# Nanobody designs against an HTH domain-containing protein from Mammaliicoccus

Target sequence: METRDLNIVKILYQHQHEYMNSDAIAKLLGLSSKTIRSHIKIINEASNEYGFTILIKKSKGYQLQIMDEGLFNYFLNERFLKDENLNFNNQDSRIRYIMKKIIAG

Starting nanobody (both chains are numbered sequentially, without an antibody scheme): DVQLVESGGGLVQPGGSLRLSCAASESPIFLYNWAWYRQGPGEQRELVAVIRWFGSTKYADSVKGRFTISRDNAKNMVYLLMSNLRPEDTAVYYCNRVNGEPWGQGTQVTVSS

The two are predicted to dock like this:
């Protein structure tokens, strides 16, 4: 799934209580509505594998529906968390604070 | 081009609270993972809290239970609510996208006993 497709999924996830038309999605991403419609078709060909589907309602647009929470959480983990490098400096910060306080007296 | 404006810092007593704000001027903040960082005098900038685009959060052990990262997607704002502040929380606080550049000027938090 390409970065552009993931951004469409992110937008629909953030608005999952409502339908969004292709013009609104296109404006947020700086793309054409035609491009959005084409990519949603592609996303939906694989969406069940990831535990979601994109509902299409003529005149209203698109809505993300989570069909399987376990598969969807696995999708989030694989696409956004697997290689996440969050370096928290927990012990070093406390040691440096103690040393700074000793020096300042 | 992203412009980041941190605000809400100040001088507080130990045990006090502050709410930091981060205004981002680019595309919707919910497309990215956002973080607060802090840097004390002569120290390296360190990661404090993360909010992911899908809403999940993570915190440094030193601030768990005391700090809360949040966002308002409609206002394009990221926040850090700091409670039960300690002198070791004294630093300049910065917001950014995870692995993002450039940096804003930050906002100074001073906790004095």
């Amino acid at each position: 799934m390409e970065t552009r497709d993931l951004n469409i999924v992110k937008i629909l996830y953030q608005h999952q209580h409502e339908y969004m038309n292709s013009d609104a999605i296109a404006k947020l991403l700086g793309l054409s509505s035609k491009t959005i419609r084409s990519h949603i078709k592609i996303i939906n060909e694989a969406s069940n594998e990831y535990g979601f589907t994109i509902l299409i309602k003529k005149s209203k647009g698109y809505q993300l529906q989570i069909m399987d929470e376990g598969l969807f959480n696995y999708f989030l983990n694989e696409r956004f968390l697997k290689d996440e490098n969050l370096n928290f400096n927990n012990q070093d910060s406390r040691i440096r604070y103690i040393m700074k306080k000793i020096i300042a007296g | 081009d992203v412009q980041l404006v941190e605000s809400g810092g100040g001088l507080v007593q130990p045990g006090g609270s502050l709410r930091l704000s981060c205004a981002a001027s680019e595309s919707p903040i919910f497309l990215y993972n956002w973080a607060w960082y802090r840097q004390g005098p002569g120290e390296q900038r360190e990661l404090v809290a993360v909010i992911r685009w899908f809403g999940s959060t993570k915190y440094a052990d030193s601030v768990k239970g005391r700090f809360t990262i949040s966002r308002d997607n409609a206002k394009n704002m990221v926040y850090l609510l700091m409670s039960n502040l300690r002198p070791e929380d004294t630093a300049v606080y910065y917001c950014n996208r995870v692995n993002g550049e450039p940096w804003g000027q930050g906002t100074q938090v001073t906790v004095s006993s």

Every structure and binding effect here comes from computational prediction, not laboratory measurement.

## The CDR loops and the target's helices

Q: Were the binder to carry F30N and L31F, how would it fare against the running best, currently the starting design?

A: It is predicted to bind far worse. In CDR1, Phe30 lies against target Ile11 and Gln14, while Leu31 meets target Asn7, Lys10 and Ile11 and makes a backbone hydrogen bond to Lys10. The new design has no reliable placement. Asparagine may supply too little nonpolar surface, or phenylalanine may crowd leucine's space.

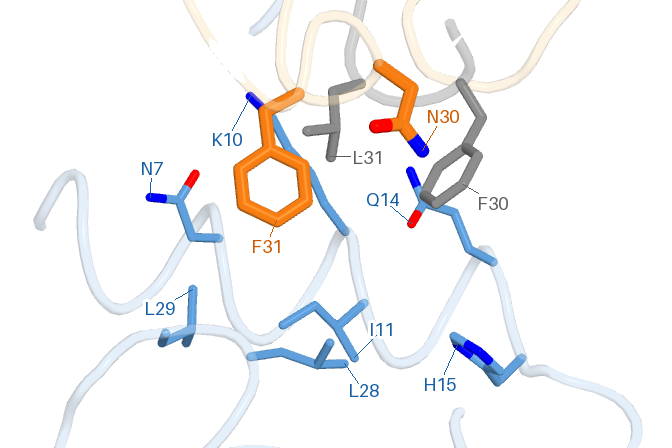
F30N and L31F near target Lys10, Ile11 and Gln14, with old side chains gray, new ones orange and target residues blue. In every panel, a dashed line is a polar contact in that particular model; the text follows the consensus of the predictions, so the two can differ.

Q: True or false: the design with L31A and Y59M would outperform the running best.

A: False; it is expected to underperform badly. Alanine lacks most of the side chain that Leu31 sets against the target helix, and no trustworthy pose emerges. CDR2's Tyr59 only grazes target Phe88, so the lost leucine is the likelier cause, though neither replacement is tested alone.

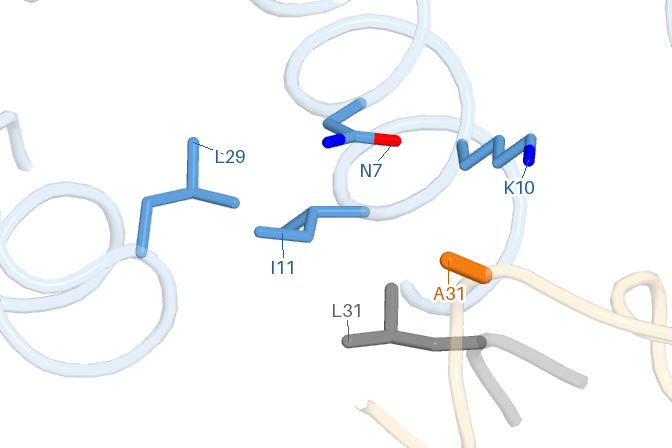
L31A beside target Asn7, Lys10 and Ile11.

Q: Classify W53N with F54V as affinity-enhancing, affinity-reducing or neutral.

A: Strongly affinity-reducing, by prediction. In CDR2, Trp53 covers target Lys10, Tyr13, Leu76 and Phe80, and Phe54 meets target Tyr13, Leu76 and Leu81. With asparagine and valine, the binder's position becomes uncertain. This largely hydrophobic patch probably needs broad rings to bury it.

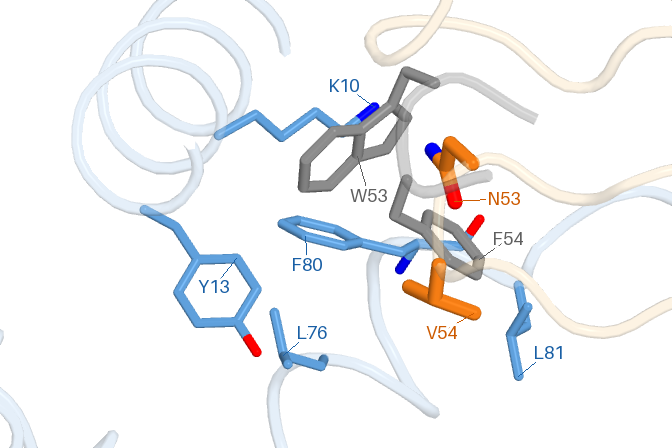
W53N and F54V facing target Tyr13, Leu76, Phe80 and Leu81.

Q: Does the design with F30G and W53Y enhance binding?

A: No, modelled binding falls steeply. Glycine removes the ring beside target Ile11 and Gln14, and tyrosine offers target Leu76 and Phe80 a smaller, more polar surface than tryptophan. No dependable complex results, perhaps because both loops lose grip together.

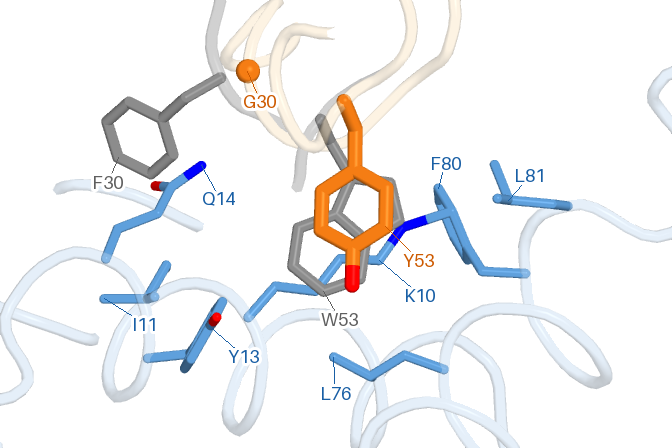
F30G and W53Y near target Ile11, Gln14, Leu76 and Phe80.

Q: Is complex formation favoured or disfavoured by F30H with K58F?

A: Heavily disfavoured, as computed. Histidine keeps a ring by target Ile11 but is more polar than phenylalanine. CDR2's Lys58 rests against target Phe88, where another aromatic might seem suitable. The resulting pose is too uncertain to show which replacement hurts.

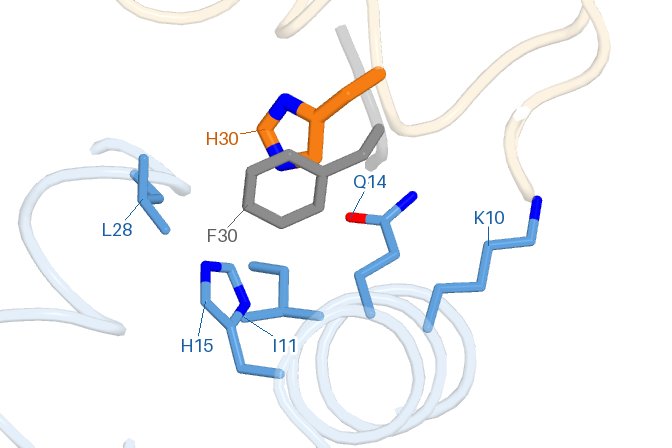
F30H next to target Ile11 and Gln14.

## Binder positions 52 and 30 and their surroundings

Q: In brief, what is the expected effect of R52W with Y59K?

A: They are expected to enhance binding, and this design becomes the running best. CDR2's Arg52 touches target Leu81 and forms a salt bridge with target Glu84. Tryptophan gives up the bridge but reaches both Leu81 and Leu86, so hydrophobic burial may compensate. Lys59, like the tyrosine, only brushes target Phe88. Binder Asn73 also gains a hydrogen bond to target Gln14.

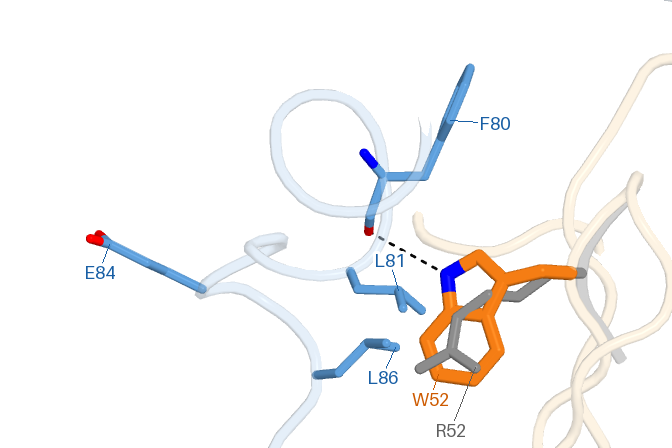
R52W among target Leu81, Glu84 and Leu86.

Q: Were the binder to carry F30Y and W52R, how would it compare with the running best?

A: It is predicted to bind better and takes over, carrying Tyr30, Arg52 and Lys59 forward. Tyrosine keeps phenylalanine's contacts with target Ile11 and Gln14, and arginine trades target Leu86 for the Glu84 salt bridge. The gain comes despite binder Arg38 approaching the like-charged target Arg96. Neither replacement can take sole credit, but position 52 evidently accommodates both arginine and tryptophan.

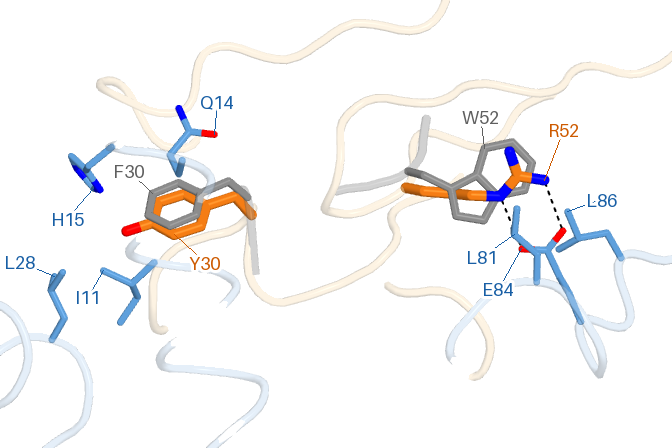
F30Y and W52R with target Ile11, Gln14, Leu81 and Glu84.

Q: True or false: the design with Y30V and F54L would beat the running best.

A: False; it is predicted to fall far short. Val30 still touches target Ile11 but swaps packing against Gln14 for a backbone hydrogen bond. Where Phe54 reaches target Tyr13, Leu76, Phe80 and Leu81, leucine retains only Tyr13. Binder Arg52 also loses target Leu81, and binder Asn73 its bond to Gln14. Despite new contacts elsewhere, hydrophobicity without a ring's reach seems insufficient.

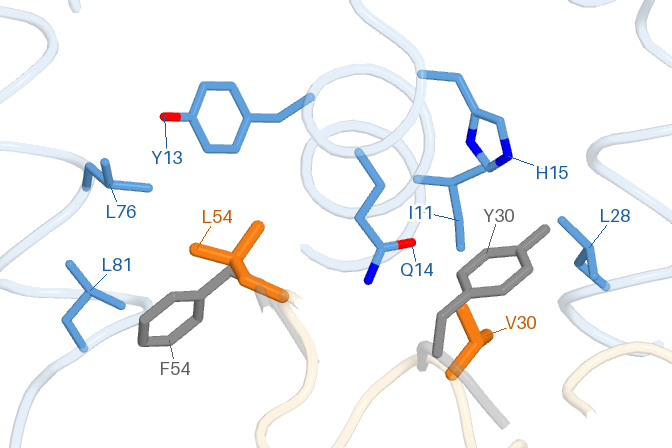
Y30V and F54L near target Ile11, Tyr13, Gln14 and Leu76.

Q: Is Y30W with K59I affinity-enhancing, affinity-reducing or neutral?

A: Sharply affinity-reducing in the model, which finds no convincing pose. Tryptophan may be too bulky for Tyr30's place by target Ile11 and Gln14. Alternatively, although Lys59 scarcely meets target Phe88, a branched isoleucine there could disturb the binder itself.

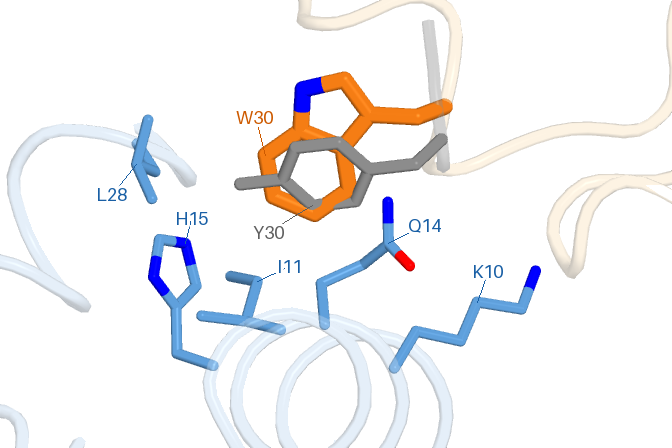
Y30W alongside target Ile11 and Gln14.

Q: Does the design with Y30R and V98F strengthen binding?

A: No, predicted binding is much weaker, and the binder cannot be placed reliably. Arginine exchanges the ring on target Ile11 for a flexible, positive side chain near target Lys10, plausibly a poor match. CDR3's Val98 only skims target Leu86, and the larger phenylalanine's role is unknown.

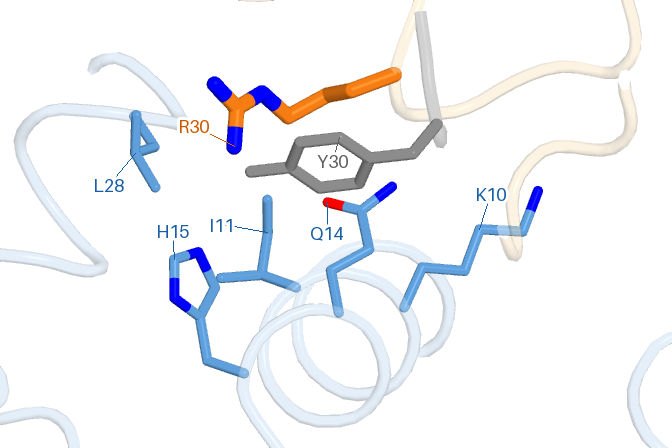
Y30R near target Lys10, Ile11 and Gln14.

## CDR2 and the framework contacts

Q: Do V50W and K58W favour or disfavour complex formation?

A: They greatly disfavour it in the prediction. In CDR2, Val50 sits against target Leu86 and Lys58 against target Phe88, but neither tryptophan holds a steady contact. The binder shifts, losing the framework salt bridge from Glu43 to target Arg96 and the hydrogen bond from Glu46 to target Asn89. The rings may not fit against this target loop.

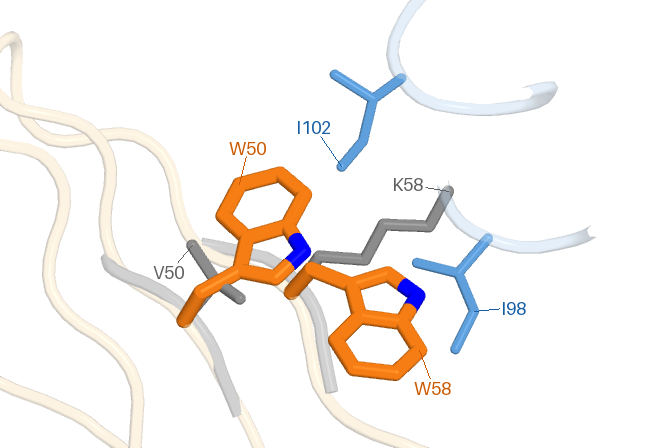
V50W and K58W with target Ile98 and Ile102, the old binder laid onto the new pose.

Q: What effect on binding is expected from R52L with F54D?

A: A large decrease is expected. Leu52 cannot pair with target Glu84 and only brushes target Asp83 and Leu86. Asp54 keeps target Tyr13 and hydrogen-bonds to target Asn77, but abandons Leu76, Phe80 and Leu81. The pose moves, and binder Glu46 loses target Asn89. A small, charged group is presumably poor cover for the hydrophobic patch.

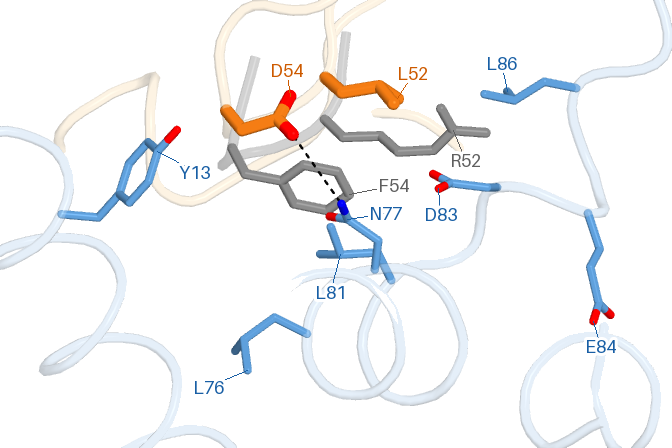
R52L and F54D near target Tyr13, Asn77, Leu81 and Glu84.

Q: With N33S and R52P, how would the binder fare against the running best?

A: Predicted binding is about on par, so the running best stays. CDR1's Asn33 lightly touches target Glu84, and serine grazes both Glu84 and Phe80. Pro52 leaves target Leu81 and the salt bridge to rest on Phe80. The pose is different, so the tie does not show that proline suits the earlier arrangement.

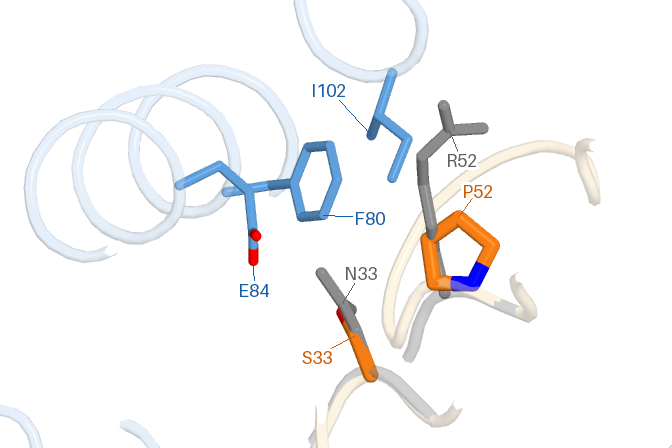
N33S and R52P with target Phe80 and Glu84, the old binder laid onto the new pose.

Q: True or false: the design with R52A and K58Q would outperform the running best.

A: False; it is predicted to bind worse. Ala52 touches target Phe80 in place of Leu81 and Glu84, while Gln58 leaves target Phe88 for Ile98, Lys101 and Ile102. The shifted binder loses its framework links to target Arg96 and Asn89, and the new contacts apparently do not fully compensate.

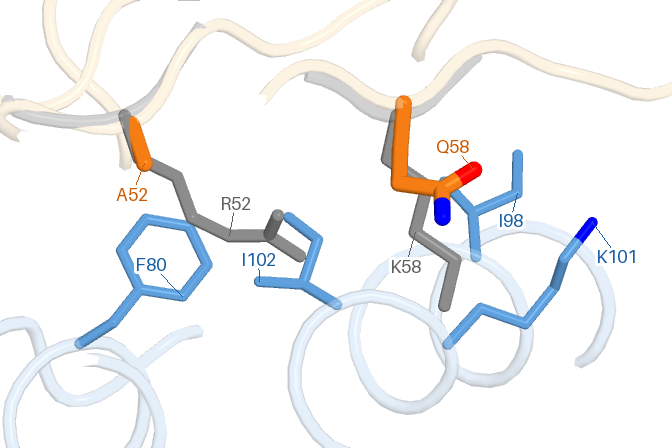
R52A and K58Q with target Phe80, Ile98, Lys101 and Ile102, the old binder laid onto the new pose.

Q: Classify R52A with W53Y as enhancing, reducing or neutral for affinity.

A: Predicted affinity is greatly reduced. Ala52 again settles on target Phe80. Tyr53 keeps target Lys10 and Phe80 and hydrogen-bonds to the backbone of Leu76 and Phe80, but loses tryptophan's packing with Tyr13 and Leu76. The binder shifts and those framework links break. The larger loss than with K58Q suggests that Trp53's breadth matters.

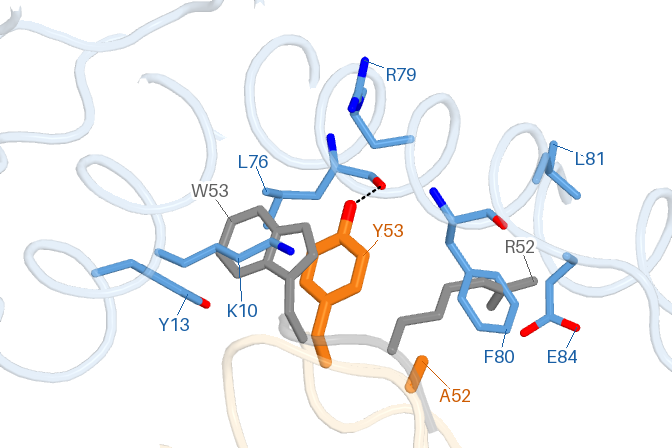
R52A and W53Y near target Lys10, Tyr13, Leu76 and Phe80.

Q: Does the design with F54R and K59T improve binding?

A: No, computed binding drops markedly. Arg54 keeps target Tyr13 and hydrogen-bonds to the target's Asn73, but leaves Leu76, Phe80 and Leu81. Thr59 loses lysine's faint touch on target Phe88. The pose shifts, breaking the framework links to target Arg96 and Asn89. Positive charge seems no better suited to position 54 than negative.

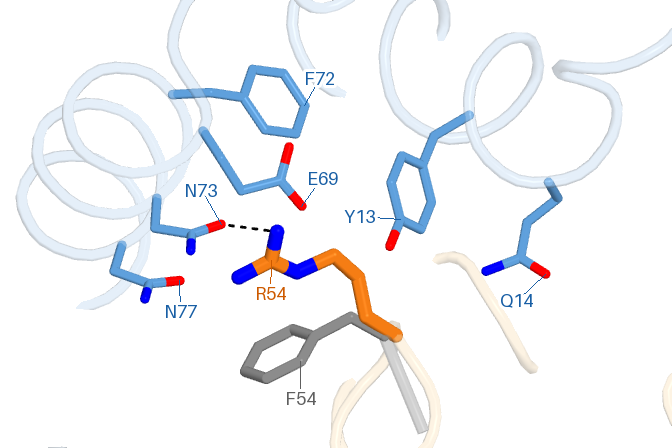
F54R with target Tyr13 and Asn73, the old binder laid onto the new pose.

Q: Is complex formation favoured or disfavoured by Y32D with F54W?

A: Favoured, in the prediction, and this design becomes the running best. Trp54 meets target Tyr13, Leu76, Phe80 and Leu81, as phenylalanine does, and its larger ring may bury them more fully. Neither tyrosine nor aspartate at CDR1 position 32 makes steady target contact, though an indirect contribution remains possible.

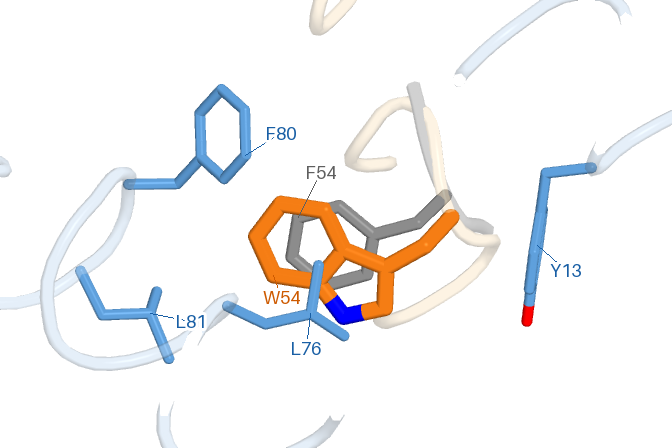
F54W against target Tyr13, Leu76, Phe80 and Leu81.

## What this target wants from a binder

The best design overall carries F30Y, Y32D, F54W and Y59K. It is predicted to bind far better than the start, with a confidently modelled interface.

Final sequence: DVQLVESGGGLVQPGGSLRLSCAASESPIYLDNWAWYRQGPGEQRELVAVIRWWGSTKKADSVKGRFTISRDNAKNMVYLLMSNLRPEDTAVYYCNRVNGEPWGQGTQVTVSS

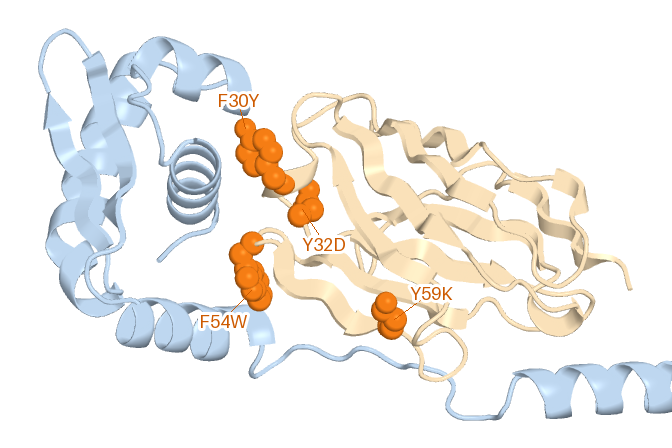
The whole final complex, with the target pale blue, the binder pale orange and side chains that differ from the start as orange spheres.

Because replacements come in pairs, preferences at single positions are inferences. The predictions favour broad aromatics over target Tyr13, Leu76, Phe80 and Leu81: tryptophan at binder position 53, and tryptophan or phenylalanine at 54. Against the target helix bearing Lys10, Ile11 and Gln14, they favour tyrosine or phenylalanine at 30 and leucine at 31. Position 52 is more permissive: arginine pairs with target Glu84, while tryptophan offers hydrophobic contact instead.

The favoured pose also keeps binder Leu47, Val50, Lys58 and Ala60 against the target's Leu86–Phe88 loop, and binder Glu43 and Glu46 near target Arg96 and Asn89. The predictions argue against small or charged residues at 30 and 54, tryptophan at 30, shrinking Trp53, and bulky rings at 50 and 58.